How an antibody Fv meets an arginine-rich patch on a DUF3253 domain protein

Target, a DUF3253 domain-containing protein from unclassified Salinisphaera: MSRLEDADPIIAAIRRLTGSRGPDRTCCPSEVARRVAADDWRSAMSAVRAAAVTLACRGEIDICRGGLTLDPEAPLRGPIRLRRRGC
Starting design, an antibody Fv with its VH and VL chains: VH: QVQLQESGPGLVKPSETLSLTCAVSGYSIDGDNPWGWIRQPPGKGLEWIGSIDEDGSTDYNPSLKSRVTISVDTSKNQFSLKLSSVTAADTAVYYCAGLDPESDLGDNWGQGTLVTVSS VL: QSVLTQPPSVSAAPGQKVTISCSGSSSKFEKSKVSWYQQLPGTAPKKLIYDNKKPSSGIPDRFSGSKSGTSATLGITGLQTGDEADYYCGTYDQSLGQVFGGGTKLEIK

Predicted structure:
Amino acid sequence: MSRLEDADPIIAAIRRLTGSRGPDRTCCPSEVARRVAADDWRSAMSAVRAAAVTLACRGEIDICRGGLTLDPEAPLRGPIRLRRRGC
Amino acid sequence: QVQLQESGPGLVKPSETLSLTCAVSGYSIDGDNPWGWIRQPPGKGLEWIGSIDEDGSTDYNPSLKSRVTISVDTSKNQFSLKLSSVTAADTAVYYCAGLDPESDLGDNWGQGTLVTVSS
Amino acid sequence: QSVLTQPPSVSAAPGQKVTISCSGSSSKFEKSKVSWYQQLPGTAPKKLIYDNKKPSSGIPDRFSGSKSGTSATLGITGLQTGDEADYYCGTYDQSLGQVFGGGTKLEIK
């Protein structure tokens, strides 16, 4: 049985995109938003950022800026990047 | 061939608002990389002013935050800086820049425009 | 107060090697990634190095970067008169945003 977040199309899109990029490359939240909402992607951005925080708090991804892995529990203002966590 | 060009008044009076526009050519500002403003007082170092991403989300230098607004006009492929309540300390060369998506630091810079704050 | 400290100037003769240091005042700098910029007289800054050691496109191999602990270093070998410029280190800090060192003037004597 999948968890509720496994059915969430935003979480699924984050996992797919960061997975395909691997731990050495990032993607931006707007790439995720465009996959789930196409031309209405701006309306999805706050939900994408919130989903990214959830996954980062679980240790599935890193949220980055300027090469720095950010604290997902601190304010995330402005540009961010999403990356699969390396093992 | 991404090119950035700053424009706006070169002289601003104290207490007024400094207003600059960065015109972007060769790339859609509605893309996936962020944009920023950096300044440099004559003979001094670089100071980051703020950044804006493609959804309009902003981040500002804490020392300037109360006076700064950065915005995007996608219809004109431009982004802008407003700095309110200026003083002589705000005299500087102002650069707009495209930020590298991976480093979030300036990658493509405009040529810079000097803004002098003087009565 | 600069978060990142650079020497105000360094000098060397053509063909020599020079290093420029960038020191963070906080242990948080140990995990930061550093970029280096060259600013030739009268021009906008140009990114040389990012992610501590990765060269930007078109940057010659004689420019190199490294980082150990709270200290980052830009190395320039085979110095040329055209390398005379100001050099800045930069990084991102989650509370301060983008921060730059005070700059180092390289003089070619």

The site on the target combines helix residues (S30, E31, R34, W41, R42, M45, R49), the strand residue R81, and loops that include T26, R65, G66, L68, L70, G78 and P79. It is rich in arginine, with a few greasy patches and one acid, E31, near the middle. The starting VH meets it with many acidic side chains, while VL adds a smaller contact through Y92 and Q94. Residues are numbered sequentially along each chain, not by an antibody scheme. All structures and outcomes here are computed, not measured, so whether any of these designs really binds is unknown. Each variant is compared with the reference, meaning the best design so far.

The first variant carries three replacements: VH I52->K, VH T58->S and VL Y92->R. In the reference, I52 makes slight contact with the target's P79, and T58 does the same with R77 and G78. Y92 does more, hydrogen bonding to R65 and packing against R65 and L70. The variant scores far below the reference, which stays as it is. The model finds no placement it trusts, so there are no new contacts to read. Putting an arginine where Y92 met the target's R65 probably adds repulsion, but the three edits cannot be separated.

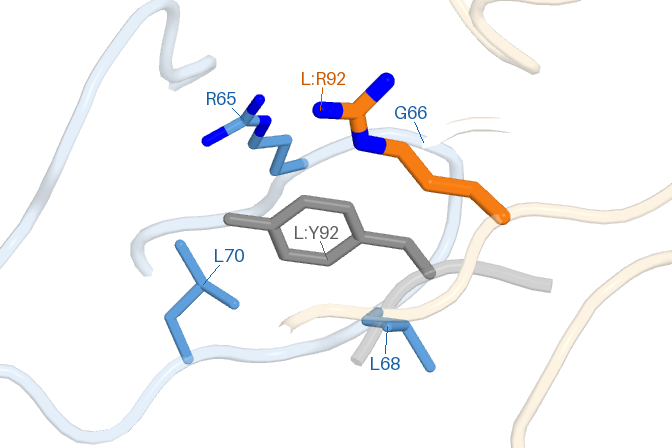
VL Y92->R, with the old side chain in gray, the new one in orange and target residues R65, G66, L68 and L70 in blue. Each close-up shows one of several predicted models, with close polar atoms joined by dashes; the description keeps to bonds found in a majority of the models.

Next comes a single replacement in VL, S95->D. S95 sits in CDR-L3 and has no steady contact with the target. The calculation calls the change neutral, and the reference is kept. D95 also has no steady contact. A few VH contacts shift, with D32 losing its packing on C28 and D53 its salt bridge with R49, but the overall prediction hardly moves. That fits a position lying outside the interface.

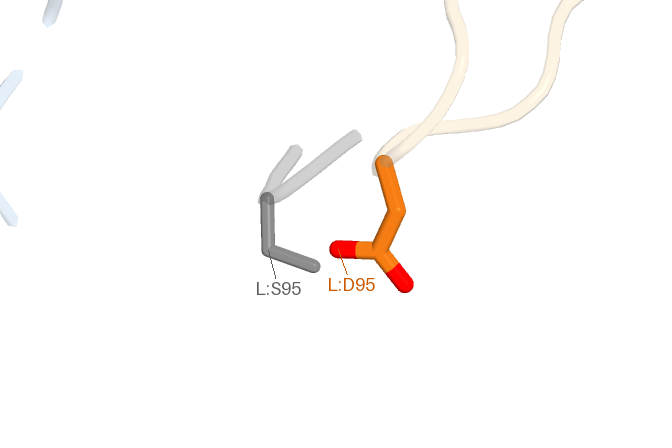
VL S95->D, where no target residue is close enough to be drawn.

The third variant changes VH at T58->R, D59->S and S103->P. D59 is the busiest of these, packing against the target's R65 and R77 and forming salt bridges with both. T58 only grazes R77 and G78, and S103 only grazes G66. The variant is strongly disfavored by the calculation and is not carried forward. Again no reliable pose emerges. Losing an acid and gaining an arginine beside R77 likely hurts the charge balance, though S103->P may contribute too.

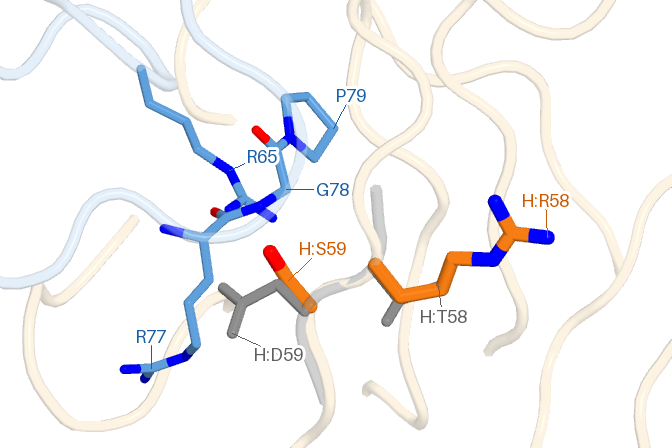
VH D59->S and T58->R, with the variant laid onto the earlier design's pose, near target residues R65, R77, G78 and P79.

VH D30->K is tested alone. D30, in CDR-H1, uses its backbone to hydrogen bond to the target's R34 and its side chain to form a salt bridge with R42. The replacement is predicted to destabilize the complex, so D30 stays. The model offers no dependable pose for K30. The likely reason is charge: a lysine facing R42 turns an attraction into a repulsion.

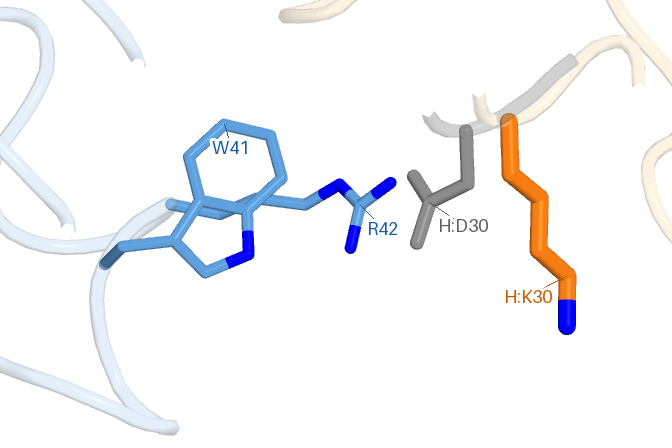
VH D30->K beside target residues W41 and R42.

The next variant combines VH E102->D, VH S103->A and VL S32->R. E102, in CDR-H3, hydrogen bonds to and packs on T26 and forms a salt bridge with R81. S103 lightly touches G66, and VL S32 lightly touches L68. The variant scores level with the reference, which is retained. D102 keeps the hydrogen bond to T26 but loses the salt bridge with R81, while A103 packs on R65 and P79 and R32 packs on L68. VH D104 also loses its salt bridge with R65. Gains and losses may offset each other, but the individual effects remain hidden.

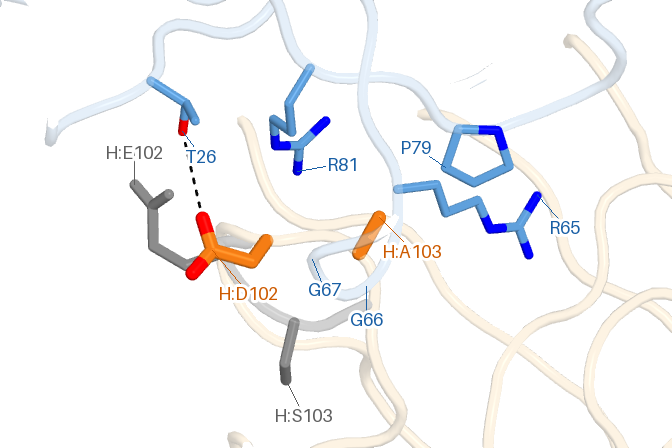
VH E102->D and S103->A near target residues T26, R65, G66, G67, P79 and R81.

Three VH replacements come together next: E54->D, T58->A and G106->A. E54, in CDR-H2, hydrogen bonds to the target's S30 and packs on S30 and W41. T58 is in slight contact with R77 and G78, and G106 has no steady contact. This variant scores above the reference and becomes the new reference. The shorter D54 keeps the bond to S30 and adds a salt bridge with R34, A58 still touches only lightly, and A106 makes no steady contact. The whole pose also shifts, and D32 now pairs with R21. The new charge pairing at D54 is a plausible source of the gain, but the three edits were never tested apart.

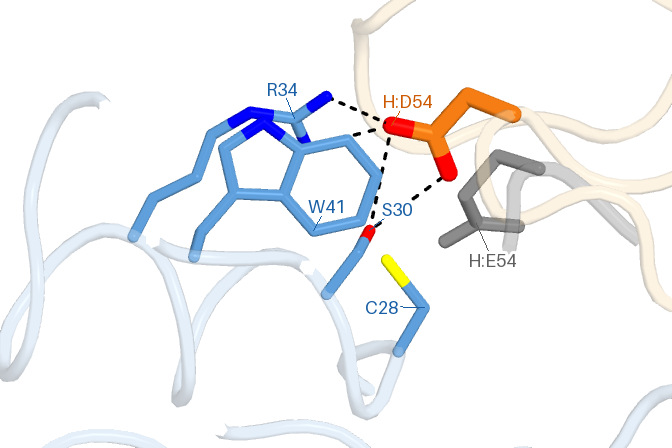
VH E54->D near target residues C28, S30, R34 and W41.

Now VH D54->N, S57->T and D59->N are made in one variant. D54 holds S30 and R34 as just described, S57 packs on G78 and P79, and D59 packs on P79. The combination is predicted to be deleterious, and the reference does not change. N54 only grazes S30 and no longer pairs with R34, whereas T57 and N59 keep their packing. Asparagine is close to aspartate in size but has no charge, so the lost salt bridge is a reasonable suspect, though not an isolated one.

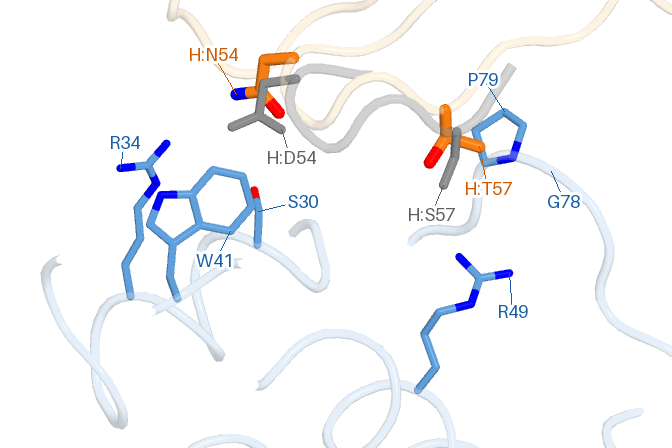
VH D54->N and S57->T near target residues S30, R34, W41, R49, G78 and P79.

The following variant joins VH D55->Y, VH S103->L and VL Y92->H. D55 packs on the target's W41 and M45, S103 grazes G66 and G67, and Y92 packs on R65 and G66. It scores below the reference and is set aside. Y55 keeps M45 but not W41, L103 still makes only light contact, and H92 keeps both of its neighbors. The pose moves, and D32 loses its salt bridge with R21. The contacts do not show which edit matters most.

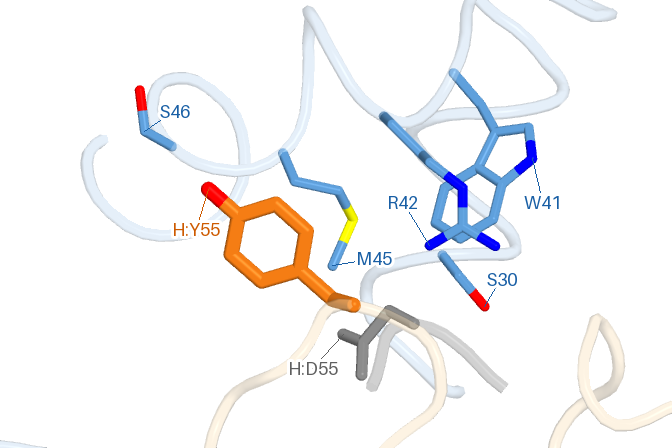
VH D55->Y near target residues S30, W41, R42, M45 and S46.

VH E102->K is a single edit at the tip of CDR-H3. In the current reference, E102 packs on R25 and T26 and hydrogen bonds to T26, including its backbone. The calculation strongly disfavors the lysine, and E102 is kept. K102 loses all of those contacts and is left with a bond between its own backbone and that of G67. Reversing the charge near R25 and R81 is the probable problem.

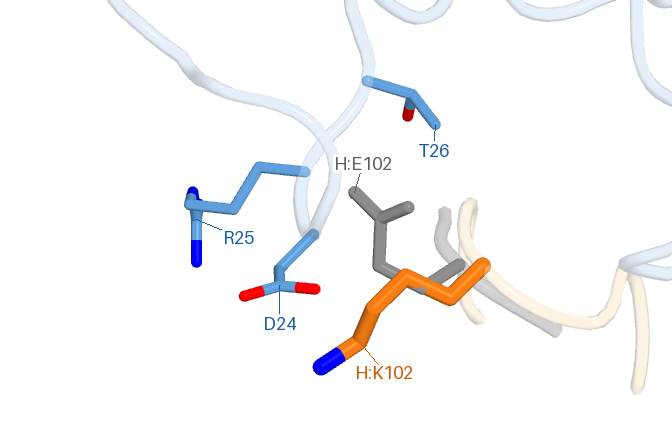
VH E102->K near target residues D24, R25 and T26.

VH D32->L also stands alone. D32 occupies a mixed spot: it forms salt bridges with the target's R21 and R81, yet lies close to E31, which has the same charge. The outcome is about even, and the reference remains. L32 still packs on E31, and its backbone still bonds to R81, but the salt bridges are gone. Perhaps losing those attractions is balanced by removing the repulsion from E31.

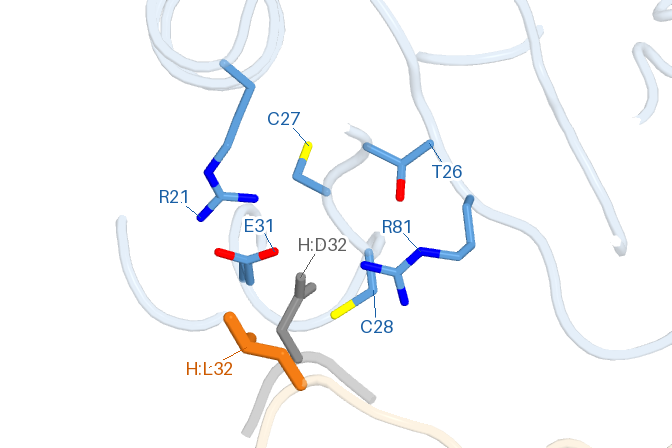
VH D32->L near target residues R21, T26, C27, C28, E31 and R81.

Another triple variant follows, with VH D30->R, VH S103->L and VL Y92->Q. D30 bonds to R34 through its backbone and packs on it, S103 touches G66 and G67 lightly, and Y92 packs on R65 and G66. The variant falls far below the reference and is dropped. No trustworthy pose comes out. An arginine at position 30 would sit near the target's R34, so repulsion is likely, but the other edits may share the blame.

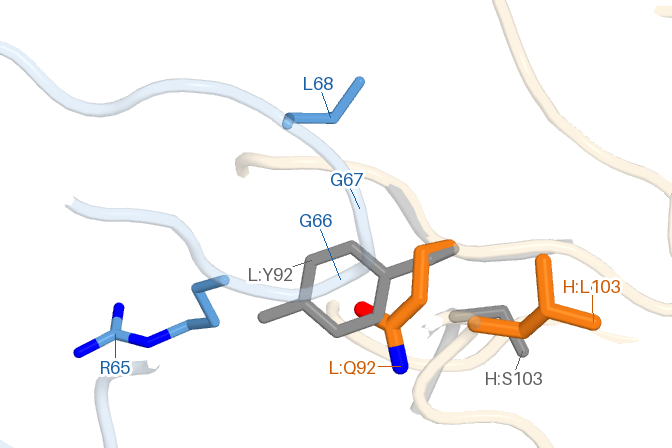
VL Y92->Q and VH S103->L, with the variant laid onto the earlier design's pose, near target residues R65, G66, G67 and L68.

VL Y92->H is now tried by itself, with Y92 packing on R65 and G66 as before. It is predicted to destabilize the complex, so tyrosine stays. H92 keeps the same two contacts, while VH D32 no longer packs on E31. The listed contacts explain little, although histidine's smaller, more polar ring may cover the target less well.

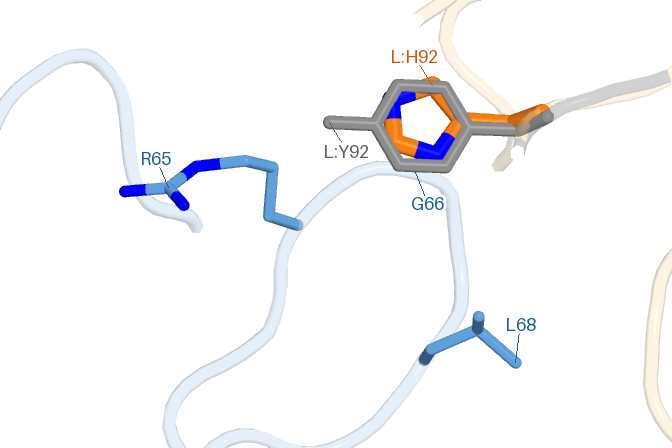
VL Y92->H near target residues R65, G66 and L68.

VH P101->L changes a CDR-H3 residue whose backbone hydrogen bonds to the target's R81. The variant scores below the reference and is not adopted. L101 packs on R81 instead of bonding to it, and elsewhere D32 loses its salt bridge with R21 while S57 and D59 lose their packing on P79. A greasy side chain seems a poor exchange for a polar contact with a charged arginine.

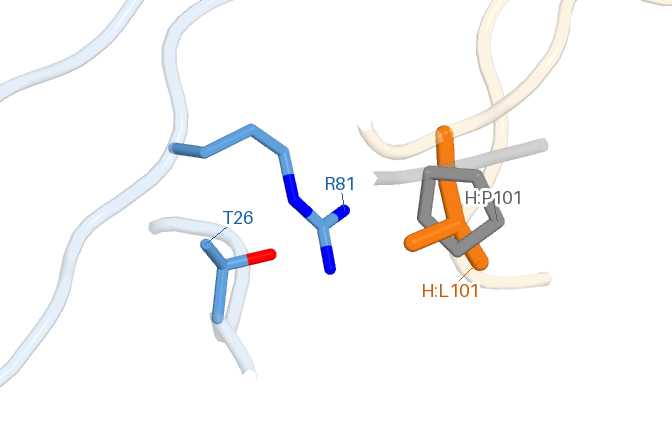
VH P101->L near target residues T26 and R81.

VH D55->K revisits the residue that packs on W41 and M45. It scores far below the reference, and D55 remains. K55 still packs on both residues, so the local contacts do not account for the drop. D32 loses its contacts with R21 and E31, and S57 its packing on P79. One possible reason is that a positive charge suits an arginine-rich surface badly.

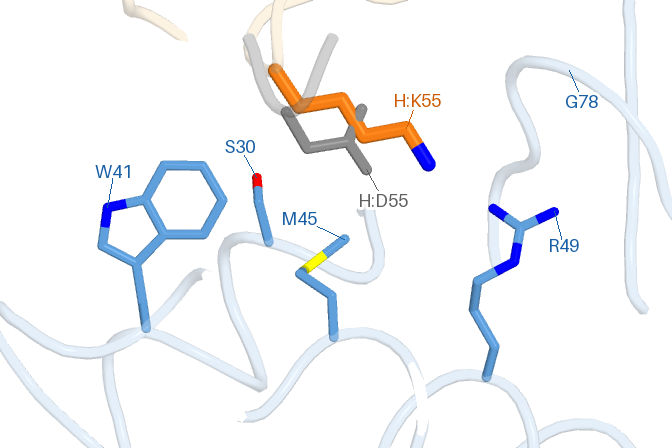
VH D55->K near target residues S30, W41, M45, R49 and G78.

VL Y92->S replaces the tyrosine that packs on R65 and G66 with a very small side chain. The calculation disfavors it, and the reference holds. S92 keeps G66 but loses R65, and the nearby Q94 trades L68 for L70. Lost side-chain size is the simplest explanation.

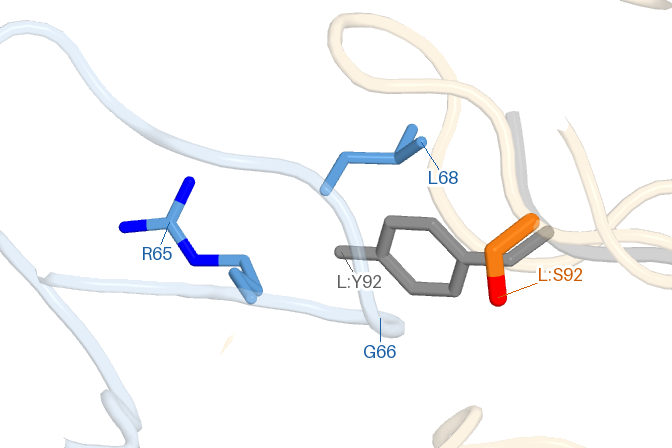
VL Y92->S near target residues R65, G66 and L68.

VL Y92->D puts an acid at the same position, again replacing the packing on R65 and G66. It is predicted to be deleterious and goes no further. D92 does form a salt bridge with R65, but it loses G66, and VH D54 loses its own salt bridge with R34. One new charge pair apparently does not make up for the missing aromatic surface and the changes elsewhere.

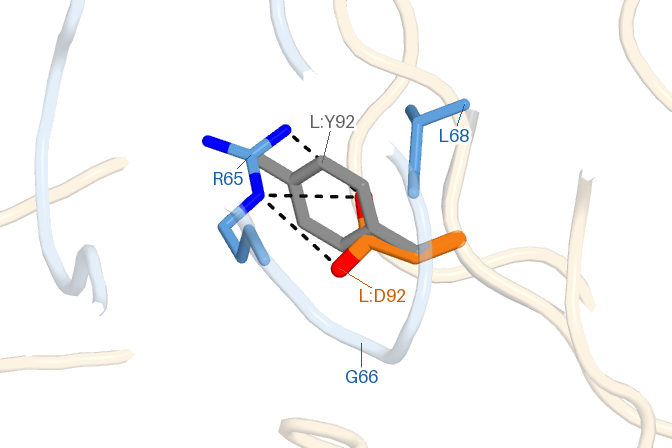
VL Y92->D, with the old binder laid onto the new pose, near target residues R65, G66 and L68.

VL Q94->L changes a CDR-L3 neighbor of Y92. Q94 packs on the target's L68. The replacement is predicted to be beneficial, and the variant becomes the new reference. L94 packs on both L68 and L70. A greasy side chain facing two leucines is a natural match, and as the only edit here it can take the credit.

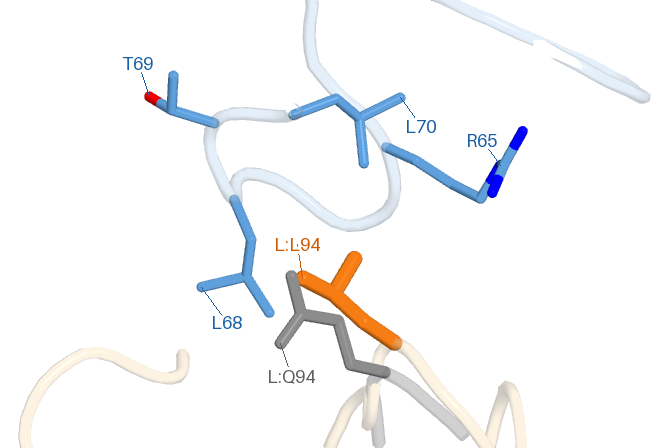
VL Q94->L near target residues R65, L68, T69 and L70.

VH D32->S returns to CDR-H1. In this reference D32 has no salt bridge, only its like charge close to the target's E31. The variant is favored by the calculation and is carried forward. S32 lightly touches R81, and the backbones of G31 and P101 now hydrogen bond to R81. Removing the repulsion from E31 probably helps. Leucine removed it too without a gain, but it was tested in an earlier reference where D32 still had salt bridges to lose.

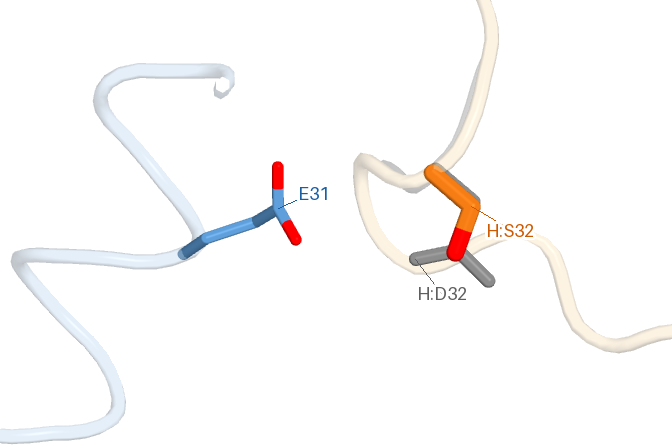
VH D32->S near target residue E31.

This last variant is the best design overall, and it scores far above the start. It carries VH D32->S, E54->D, T58->A and G106->A, and VL Q94->L.

Final design: VH: QVQLQESGPGLVKPSETLSLTCAVSGYSIDGSNPWGWIRQPPGKGLEWIGSIDDDGSADYNPSLKSRVTISVDTSKNQFSLKLSSVTAADTAVYYCAGLDPESDLADNWGQGTLVTVSS VL: QSVLTQPPSVSAAPGQKVTISCSGSSSKFEKSKVSWYQQLPGTAPKKLIYDNKKPSSGIPDRFSGSKSGTSATLGITGLQTGDEADYYCGTYDLSLGQVFGGGTKLEIK

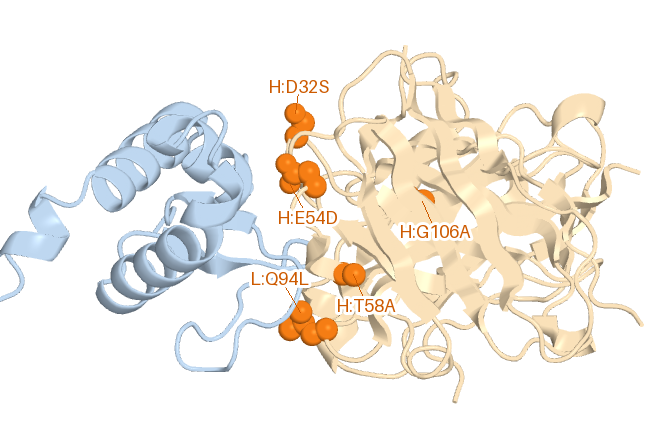
The whole final complex, with the target in pale blue, the binder in pale orange and the side chains that differ from the start as orange spheres.

What does this target want from a binder? The predictions favor acidic side chains in VH where they face its arginines. Position 30 should stay aspartate: lysine alone does worse, and arginine fares badly in a combination. Position 54 seems to suit a short acid that reaches S30 and R34, although its evidence comes only from combined edits. Position 102 wants an acid near T26 and R25. Glutamate is the safe choice, aspartate looks tolerable in a combination, and lysine is strongly disfavored. Aspartate is also preferred at 55, with lysine much worse and tyrosine worse in a combination. D104, which contacts G66 in the final model, was never varied.

Negative charge is not welcome everywhere, though. Near the target's E31, at VH position 32, a small neutral serine is favored over aspartate. In CDR-H3, P101 is better kept than changed to leucine.

On the VL side, position 92 calls for tyrosine. Histidine, serine and aspartate each score lower alone, and arginine and glutamine appear only in variants that fail badly. Position 94 favors a greasy side chain to cover L68 and L70. Position 95 has little influence, at least when changed to aspartate. Above all, the predictions advise against adding positive charge at VH 30, 55 or 102, and against giving up the aromatic ring at VL 92.